Side-chain changes in a minibinder against a Caballeronia dehydratase

Target, a dehydratase from Caballeronia (possibly a single domain of it): MPILLRGIEGIQAYAGFNLGKSGWVEISQEMINAFASTTDDWDWLCVDEERAKRGPFGRTVAQSYLIVGMVVPMLQDVYLLEGIGHGLHHGIDRLRFPTPVPVDSCIRLDVTLKSAETDGEGLNLVLDCTMECDATQGPVLQADILYRVSQSSCDPVCPAVAG

Starting binder, 81 residues: SEAAAYRILLEGLIEHTSEVLEMFPPDLPIARRLRNLIGELQALLANVNGLVFKDMEEAVQAFIEARKAAGEAMEELRRRQ

Here is the predicted structure of the unmutated complex.
């Protein structure tokens, strides 16, 4: 169950606090191949299972940008927003991939709300994210996710929990 | 002020924990755990002006762990239906 953050004040009250971790998500070869097909990036490290056995990691690894894309649904497993107009991902700071994610391993996102500051009629969130993997020593992603919340008198909309 | 922010946070945690508690039969171990957490959060709220960041960090972590346990308990209830 994600933490429910209600309204601008409810979001700001969590500034500086760790919001917890997502559930574990398995990264399959099927997912890796689908991402390769979508992006037309067929790097053998990710998609050539036989060659990868003889490669630097002993098996295929997920594309780094697939792992970035997984942050979005994993954030929804950590927190949900209510009583806001809408939200938009508008940047990523300090994006690093210290260790690749091997196929058939599981990833989990650890999220801290680093800051939540007003900017005009909006609220700028900085989400300090570290992604761990059950098959690695140390993190597989580190980044500050920049998310802007619009202040609105419209319907209270909570982002749906994926999955 | 810090105390004003901590009050908003504690009130939110109490409200959210109470909503989760309503999802369970009152005699389950998870329901007792959630009621105990509400009591602890209410005690913190009663002393909010004396709290420091570490106290609030511990409160948020206790809620996160209770929420995880509640999620597991809800999944178990669904399997029995």
């Amino acid at each position: 169950m994600p933490i429910l953050l209600r309204g601008i004040e409810g979001i700001q009250a969590y500034a500086g606090f760790n919001l917890g971790k997502s559930g574990w998500v398995e990264i399959s070869q099927e997912m890796i191949n689908a991402f390769a097909s979508t992006t037309d990036d067929w790097d053998w490290l990710c998609v050539d299972e036989e060659r990868a056995k003889r490669g630097p990691f002993g098996r295929t690894v997920a594309q780094s940008y697939l792992i970035v894309g997984m942050v979005v649904p994993m954030l929804q497993d950590v927190y949900l927003l209510e009583g806001i107009g809408h939200g938009l991902h508008h940047g990523i700071d300090r994006l690093r991939f210290p260790t690749p994610v091997p196929v058939d391993s599981c990833i989990r996102l650890d999220v801290t709300l680093k800051s939540a500051e007003t900017d005009g009629e909006g609220l700028n969130l900085v989400l300090d994210c570290t992604m761990e993997c059950d098959a690695t020593q140390g993190p597989v992603l580190q980044a500050d996710i920049l998310y802007r919340v619009s202040q609105s008198s419209c319907d209270p909309v909570c982002p749906a929990v994926a999955g | 002020s810090e105390a004003a922010a901590y009050r908003i946070l504690l009130e939110g945690l109490i409200e959210h924990t109470s909503e989760v508690l309503e999802m369970f039969p009152p005699d389950l171990p998870i329901a007792r755990r959630l009621r105990n957490l509400i009591g602890e959060l209410q005690a913190l709220l009663a002393n909010v002006n004396g709290l420091v960041f570490k106290d609030m960090e511990e409160a948020v972590q206790a809620f996160i762990e209770a929420r995880k346990a509640a999620g597991e308990a809800m999944e178990e209830l669904r399997r029995r239906q």

The site lies at the target's N-terminal end. It runs from Met1 through a strand carrying Ile3, Leu4 and Arg6, a helix with Glu9, Ala13 and Tyr14, and a loop of Gly16, Phe17 and Asn18, into a strand with Leu19, Gly20 and Lys21. The binder's first helix lies mainly against the first strand and the helix, while its third helix covers the loop and second strand and reaches back to Ile3 and Met1.

Every structure and binding effect described here is a computational prediction, not a measurement. Each mutant is made from the running best, initially the starting binder, and compared with it.

1. Adding I64Y to the binder should make binding far weaker. Ile64, in the third helix, rests against the target's Leu19 and Gly20, and with tyrosine there the complex has no reliable predicted arrangement. A large ring probably does not fit so close to the strand, and Ile64 stays.

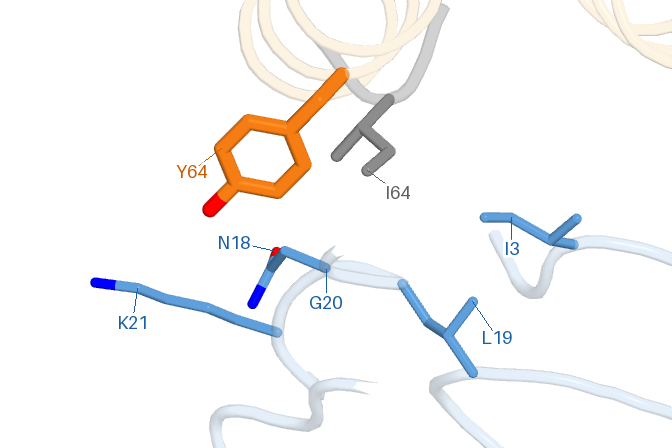
I64Y beside target Ile3, Leu19 and Gly20, with the old side chain gray, the new one orange and target residues blue. These views use one predicted model apiece and draw its polar contacts as dashes; a bond that most other predictions lack is treated as absent in the text.

2. Taken alone, the I8H mutant is predicted to bind far less tightly than the running best. Ile8, in the first helix, lies against Glu9 and Ala13 of the target's helix, and the mutant cannot be placed with confidence. A polar ring may be a poor substitute for an aliphatic group beside an alanine methyl. The change is dropped.

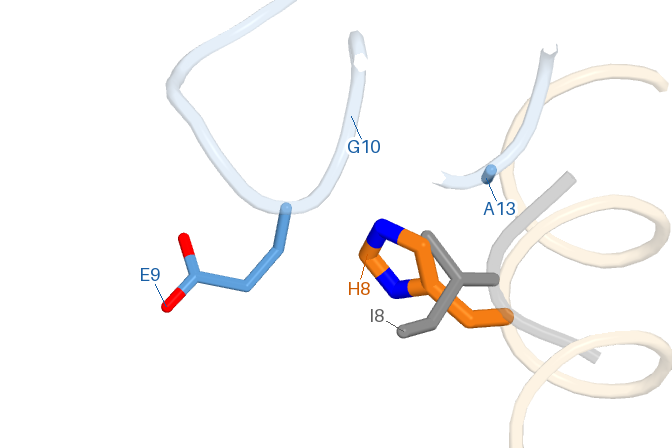
I8H with target Glu9, Gly10 and Ala13.

3. In the prediction, R67M in the binder greatly strengthens binding. Arg67, in the third helix, already leans on the target's Met1. Methionine keeps that packing and adds a hydrogen bond between the two backbones. Since that bond uses no side-chain atoms, the likely explanation is that a flexible, uncharged neighbor lets the target's terminus settle closer. This becomes the running best.

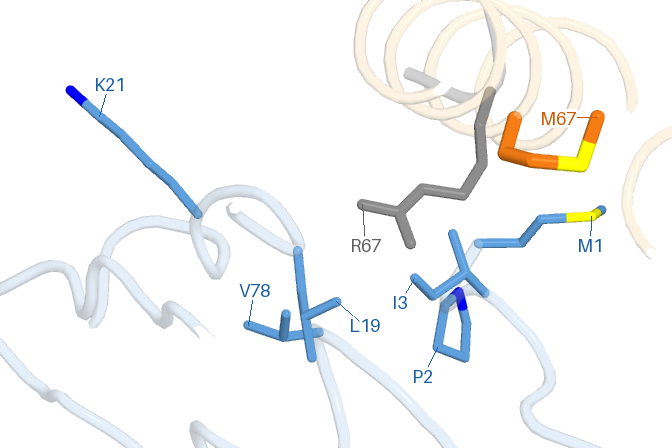
R67M with target residues including Met1, Pro2 and Ile3.

4. For the E57L mutant, the computed affinity declines sharply. Glu57, in the third helix, touches the target's Phe17, so leucine might seem a natural partner, yet no dependable complex emerges. The position may need a polar tip facing solvent, though the contacts do not establish that. Glu57 stays.

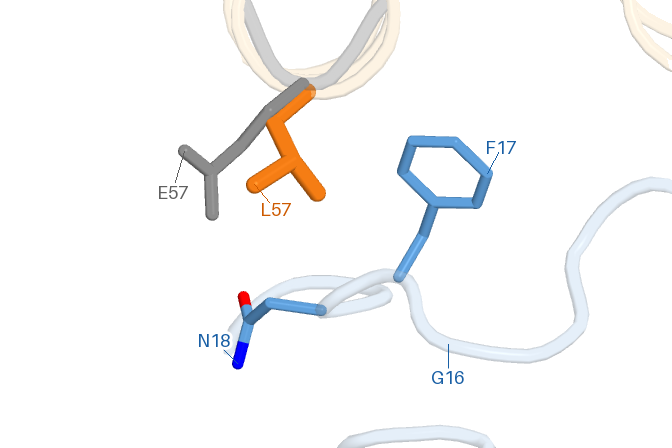
E57L laid onto the earlier design's pose, with target Gly16, Phe17 and Asn18.

5. Adding L34F and K68N should make binding little different. Position 34, in the second helix, has no lasting target contact with either residue, and position 68, in the third, only grazes target Met1 before and after. Elsewhere, binder Met23 replaces Val20 against Met1, and binder Gln61 loses a hydrogen bond to the target's Asn18 backbone. Neither change is kept.

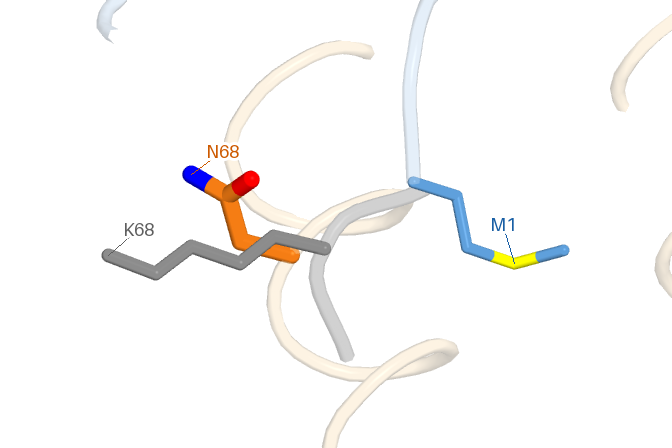
K68N with target Met1.

6. On its own, the F63N mutant is expected to bind more tightly than the running best. Phe63, in the third helix, presses on target Ile3, which the smaller asparagine hardly reaches. However, binder Ile64, Val60 and Met23 gain packing on target Ile3, Tyr14 and Met1 respectively, while binder Leu13 eases off Tyr14 and Gln61 loses its bond to target Asn18. Removing the phenyl ring may let its neighbors seat differently. F63N is carried forward.

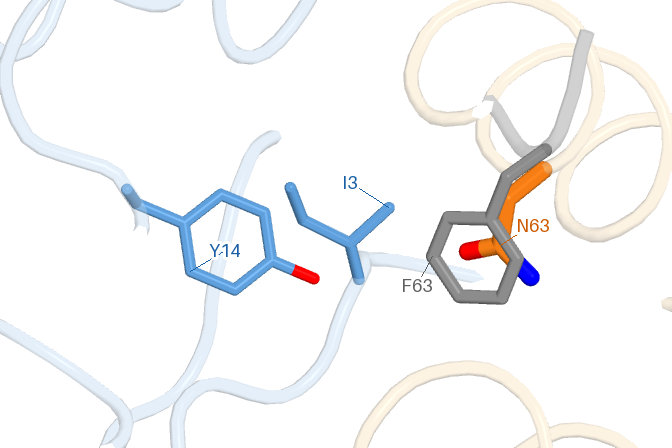
F63N with target Ile3 and Tyr14.

7. As modelled, I8M and M23I together greatly weaken binding. Both lie in the first helix, where Ile8 meets target Glu9 and Ala13 and Met23 meets target Met1, and the mutant has no trustworthy bound position. The result for I8H casts suspicion on position 8, but the two changes are not separated here. Both are dropped.

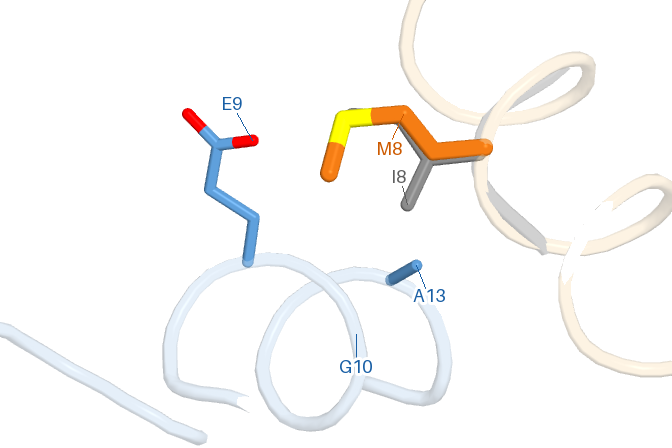
I8M laid onto the earlier design's pose, with target Glu9, Gly10 and Ala13.

8. For the V60I mutant, the predicted affinity falls steeply. Val60, in the third helix, touches both Tyr14 and Phe17 of the target, whereas isoleucine keeps only Phe17 and the binder shifts. Its Ile64 and Met67 gain target Tyr14 and Ile3 respectively, but its Ile8 leaves Glu9 and Ala13, and its Leu9 leaves Tyr14. One extra carbon seems enough to lever the first helix away from the target's helix. Val60 stays.

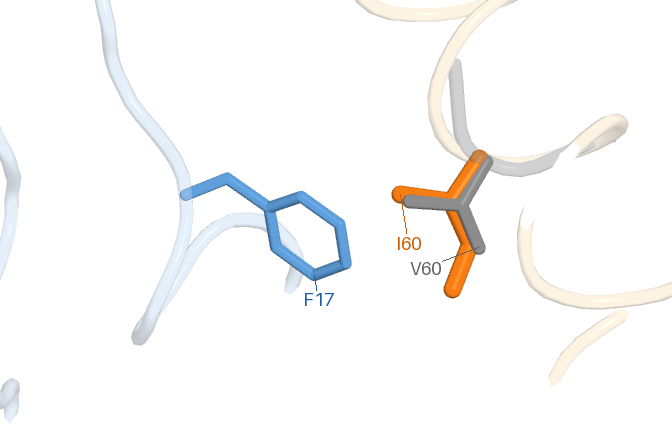
V60I with target Phe17, the old binder laid onto the new pose.

9. Adding L13M and N63Y should make binding tighter. Binder position 13, in the first helix, only brushes target Tyr14 either way. Tyr63 packs against target Ile3 and hydrogen-bonds to the Leu4 backbone, offering a hydroxyl that the original phenylalanine lacks. Binder Met67 also gains Ile3, while Met23 and Glu57 lose their packing on target Met1 and Phe17. The contacts point toward the tyrosine, but a share for Met13 cannot be excluded. Both enter the running best.

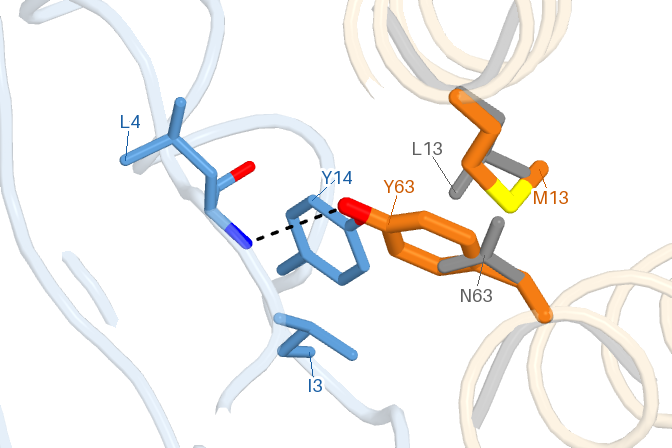
N63Y and L13M with target Ile3, Leu4 and Tyr14.

10. Taken alone, the M23F mutant is predicted to bind about as tightly as the running best. Met23, in the first helix, now scarcely reaches target Met1, and phenylalanine finds no steady partner. Binder Met74 takes over from Ala70 against Met1, apparently an even trade. The change is not kept.

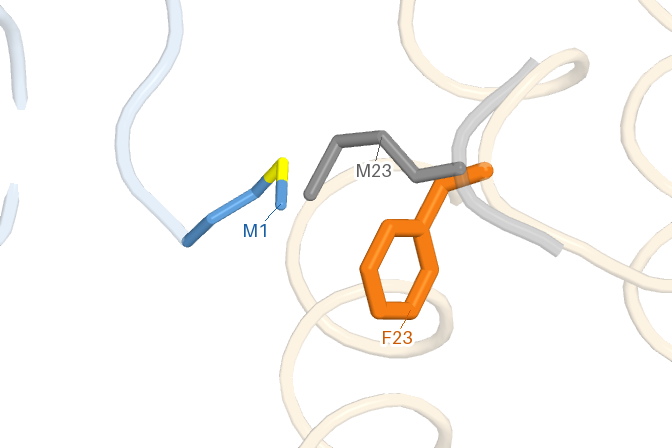
M23F with target Met1.

11. By computation, A70R in the binder weakens binding. Ala70, in the third helix, sits against target Met1, which arginine only skims. Binder Val20 also loses Met1, Met67 loses its backbone bond to it, and His16 loses target Ile3. A long, charged side chain plausibly unsettles the target's terminus in its nonpolar surroundings. Ala70 stays.

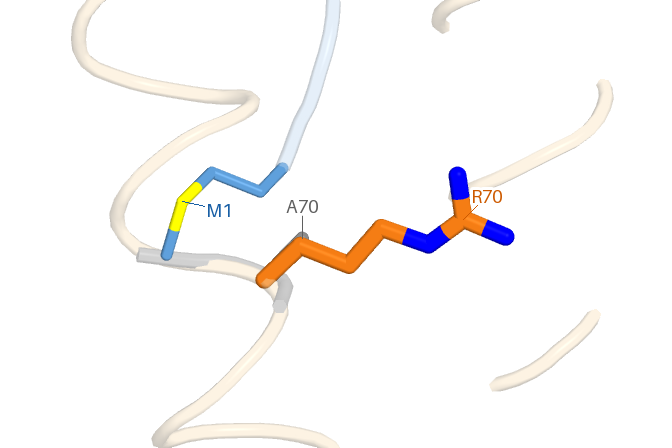
A70R with target Met1.

12. For the Y63L mutant, the modelled affinity drops a long way. Tyr63 both covers target Ile3 and bonds to the Leu4 backbone, while the leucine version yields no convincing complex. Leucine has no side-chain group for that bond, and since asparagine also outdoes phenylalanine here, hydrophobicity alone seems not to be what this position needs. Tyr63 stays.

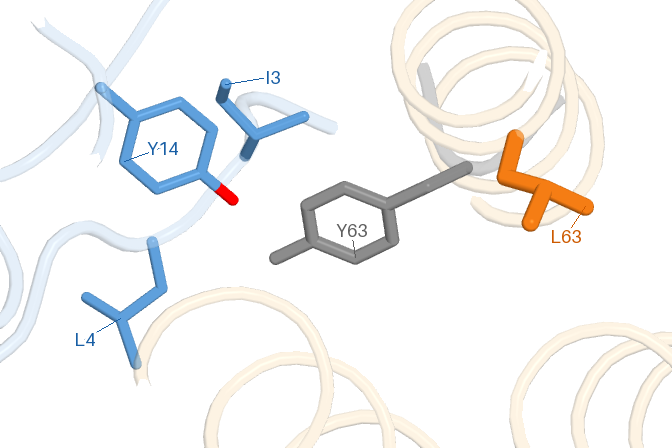
Y63L laid onto the earlier design's pose, with target Ile3, Leu4 and Tyr14.

13. Putting I64P into the binder should make binding weaker. Proline touches the same target residues as isoleucine, Ile3, Leu19 and Gly20, and binder Tyr63 even gains target Tyr14, so the contacts do not explain the loss. Proline lacks a backbone NH and may strain the third helix. It is dropped.

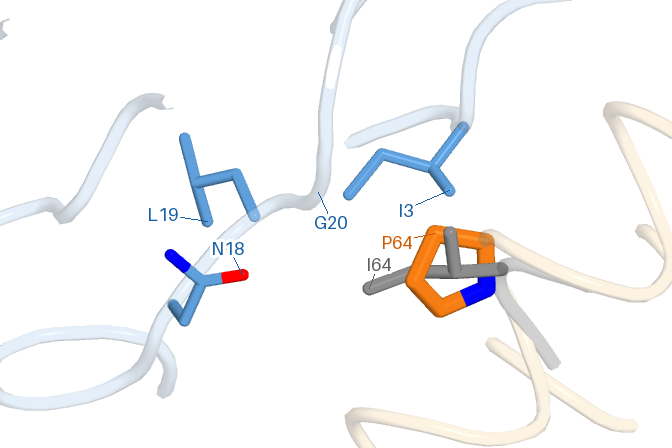
I64P with target Ile3, Leu19 and Gly20.

14. The mutant pairing E15R with I64G is expected to bind about as tightly as the running best. Glu15, in the first helix, forms a salt bridge with target Arg6, whereas arginine packs against it, bringing like charges close. Gly64 gives up target Leu19 and Gly20 and hardly meets Ile3, which binder His16 also loses. These losses do not account for the level outcome, and one change could be masking the other. Neither is kept.

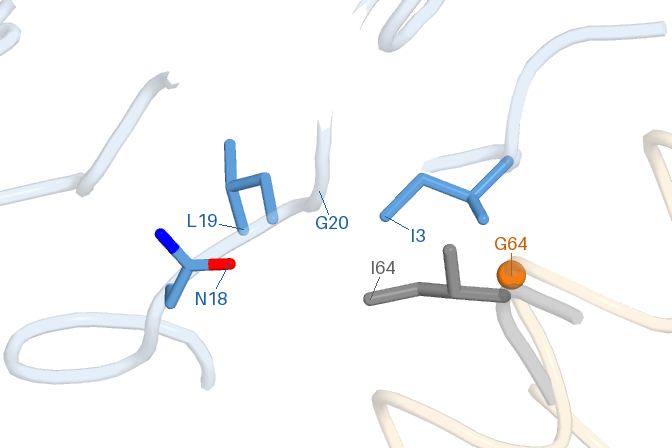
I64G with target Ile3, Leu19 and Gly20.

15. In the prediction, M23E and K68Q leave binding about as it is. Binder position 23 loses its faint touch on target Met1. Lys68 grazes target Met1 and Lys21, and glutamine instead hydrogen-bonds to the Lys21 backbone. A bond at the rim may gain little over bonding to water. The running best is unchanged.

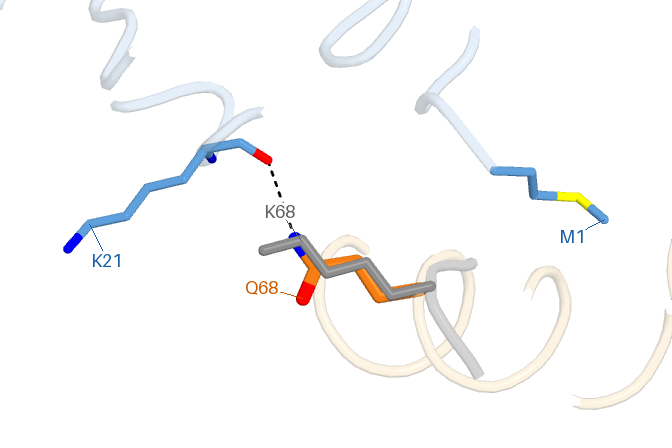
K68Q with target Met1 and Lys21.

16. For the E19H mutant, the computed affinity holds roughly steady. Glu19, in the first helix, makes a salt bridge with target Arg6, while histidine makes no lasting contact, and binder Phe53 also slips off target Gly16. The bridge may be dispensable because binder Glu15 still pairs with the same arginine. Glu19 stays.

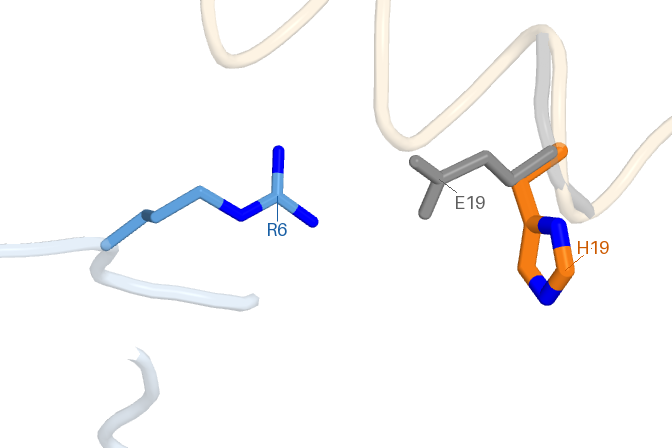
E19H with target Arg6.

17. Adding M23E and F53R should make little difference to binding. Binder Glu23 again has no steady contact. Phe53, in the third helix, lies on target Gly16 and Phe17; arginine keeps Phe17 and hydrogen-bonds to the Gly16 backbone, and binder Glu57 regains Phe17. Arginine's long stem and flat tip can plausibly stand in for a ring here. Neither change is kept.

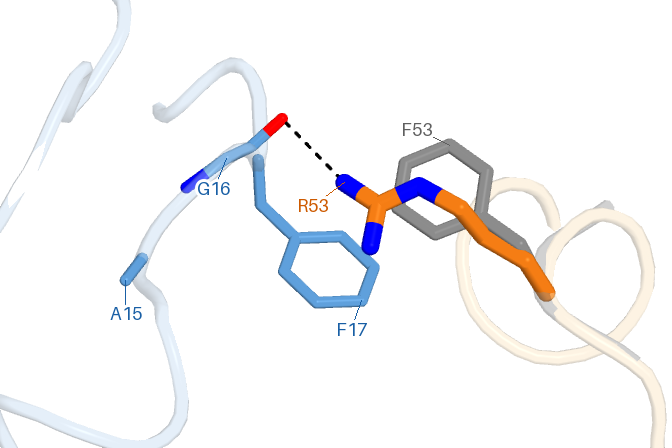
F53R with target Ala15, Gly16 and Phe17.

18. The mutant pairing H16F with I64T is predicted to bind less tightly than the running best. In the first helix, Phe16 keeps histidine's contacts with target Ile3 and Leu4 and adds Met1, while Thr64 keeps target Ile3 and Leu19 but loses Gly20. Binder Tyr63 loses its bond to Leu4, and Ala70 its packing on Met1. Either the larger ring or the more polar threonine could be responsible, and both are dropped.

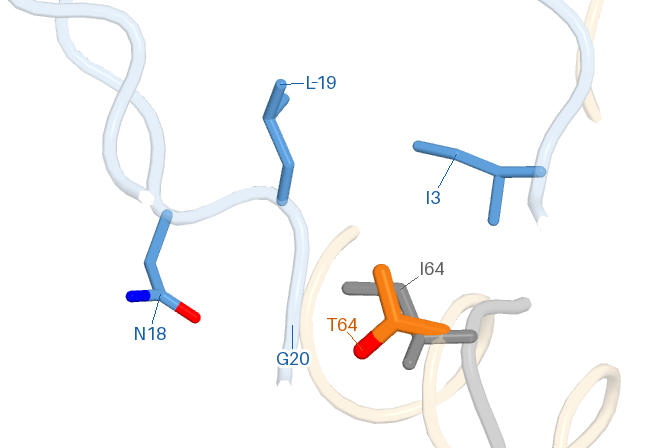
I64T with target Ile3, Leu19 and Gly20.

The best design overall is mutant 9, which carries L13M, F63Y and R67M relative to the start. It is predicted to bind far more tightly than the starting binder, with a confidently modelled interface.

Final binder: SEAAAYRILLEGMIEHTSEVLEMFPPDLPIARRLRNLIGELQALLANVNGLVFKDMEEAVQAYIEAMKAAGEAMEELRRRQ

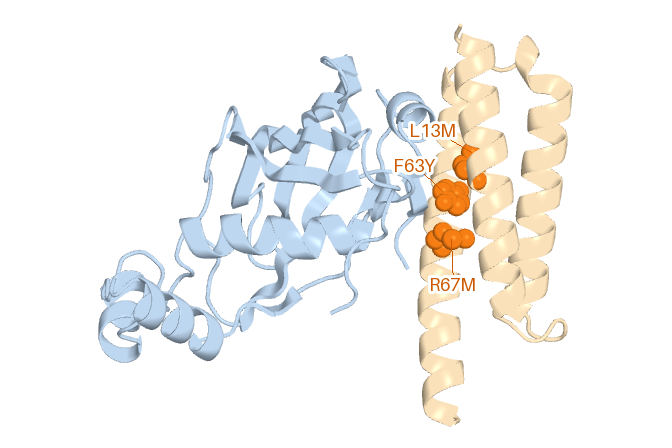
The whole final complex, with the target pale blue, the binder pale orange and the side chains that differ from the start as orange spheres.

The predictions favor a binder that surrounds the target's first few residues with uncharged side chains and hydrogen-bonds to their backbone. That means methionine at binder position 67 and a small alanine at 70 against target Met1, and tyrosine at 63 against target Ile3 and Leu4, supported by binder His16 and Val20. Along the target's helix and loop they favor a close aliphatic fit, with binder Ile8 on Glu9 and Ala13 and binder Val60 on Tyr14 and Phe17. Binder Leu9 and Met56 also pack there but are untested, and nothing tried at binder position 64 improves on isoleucine.

The binder's rim looks more forgiving: positions 23, 53 and 68 and either salt bridge to target Arg6 can vary with little predicted effect, though mostly in paired changes. The predictions argue against arginine at 67 or 70, a purely hydrophobic leucine or phenylalanine at 63, tyrosine or proline at 64, histidine at 8, leucine in place of Glu57, and even one extra carbon at 60.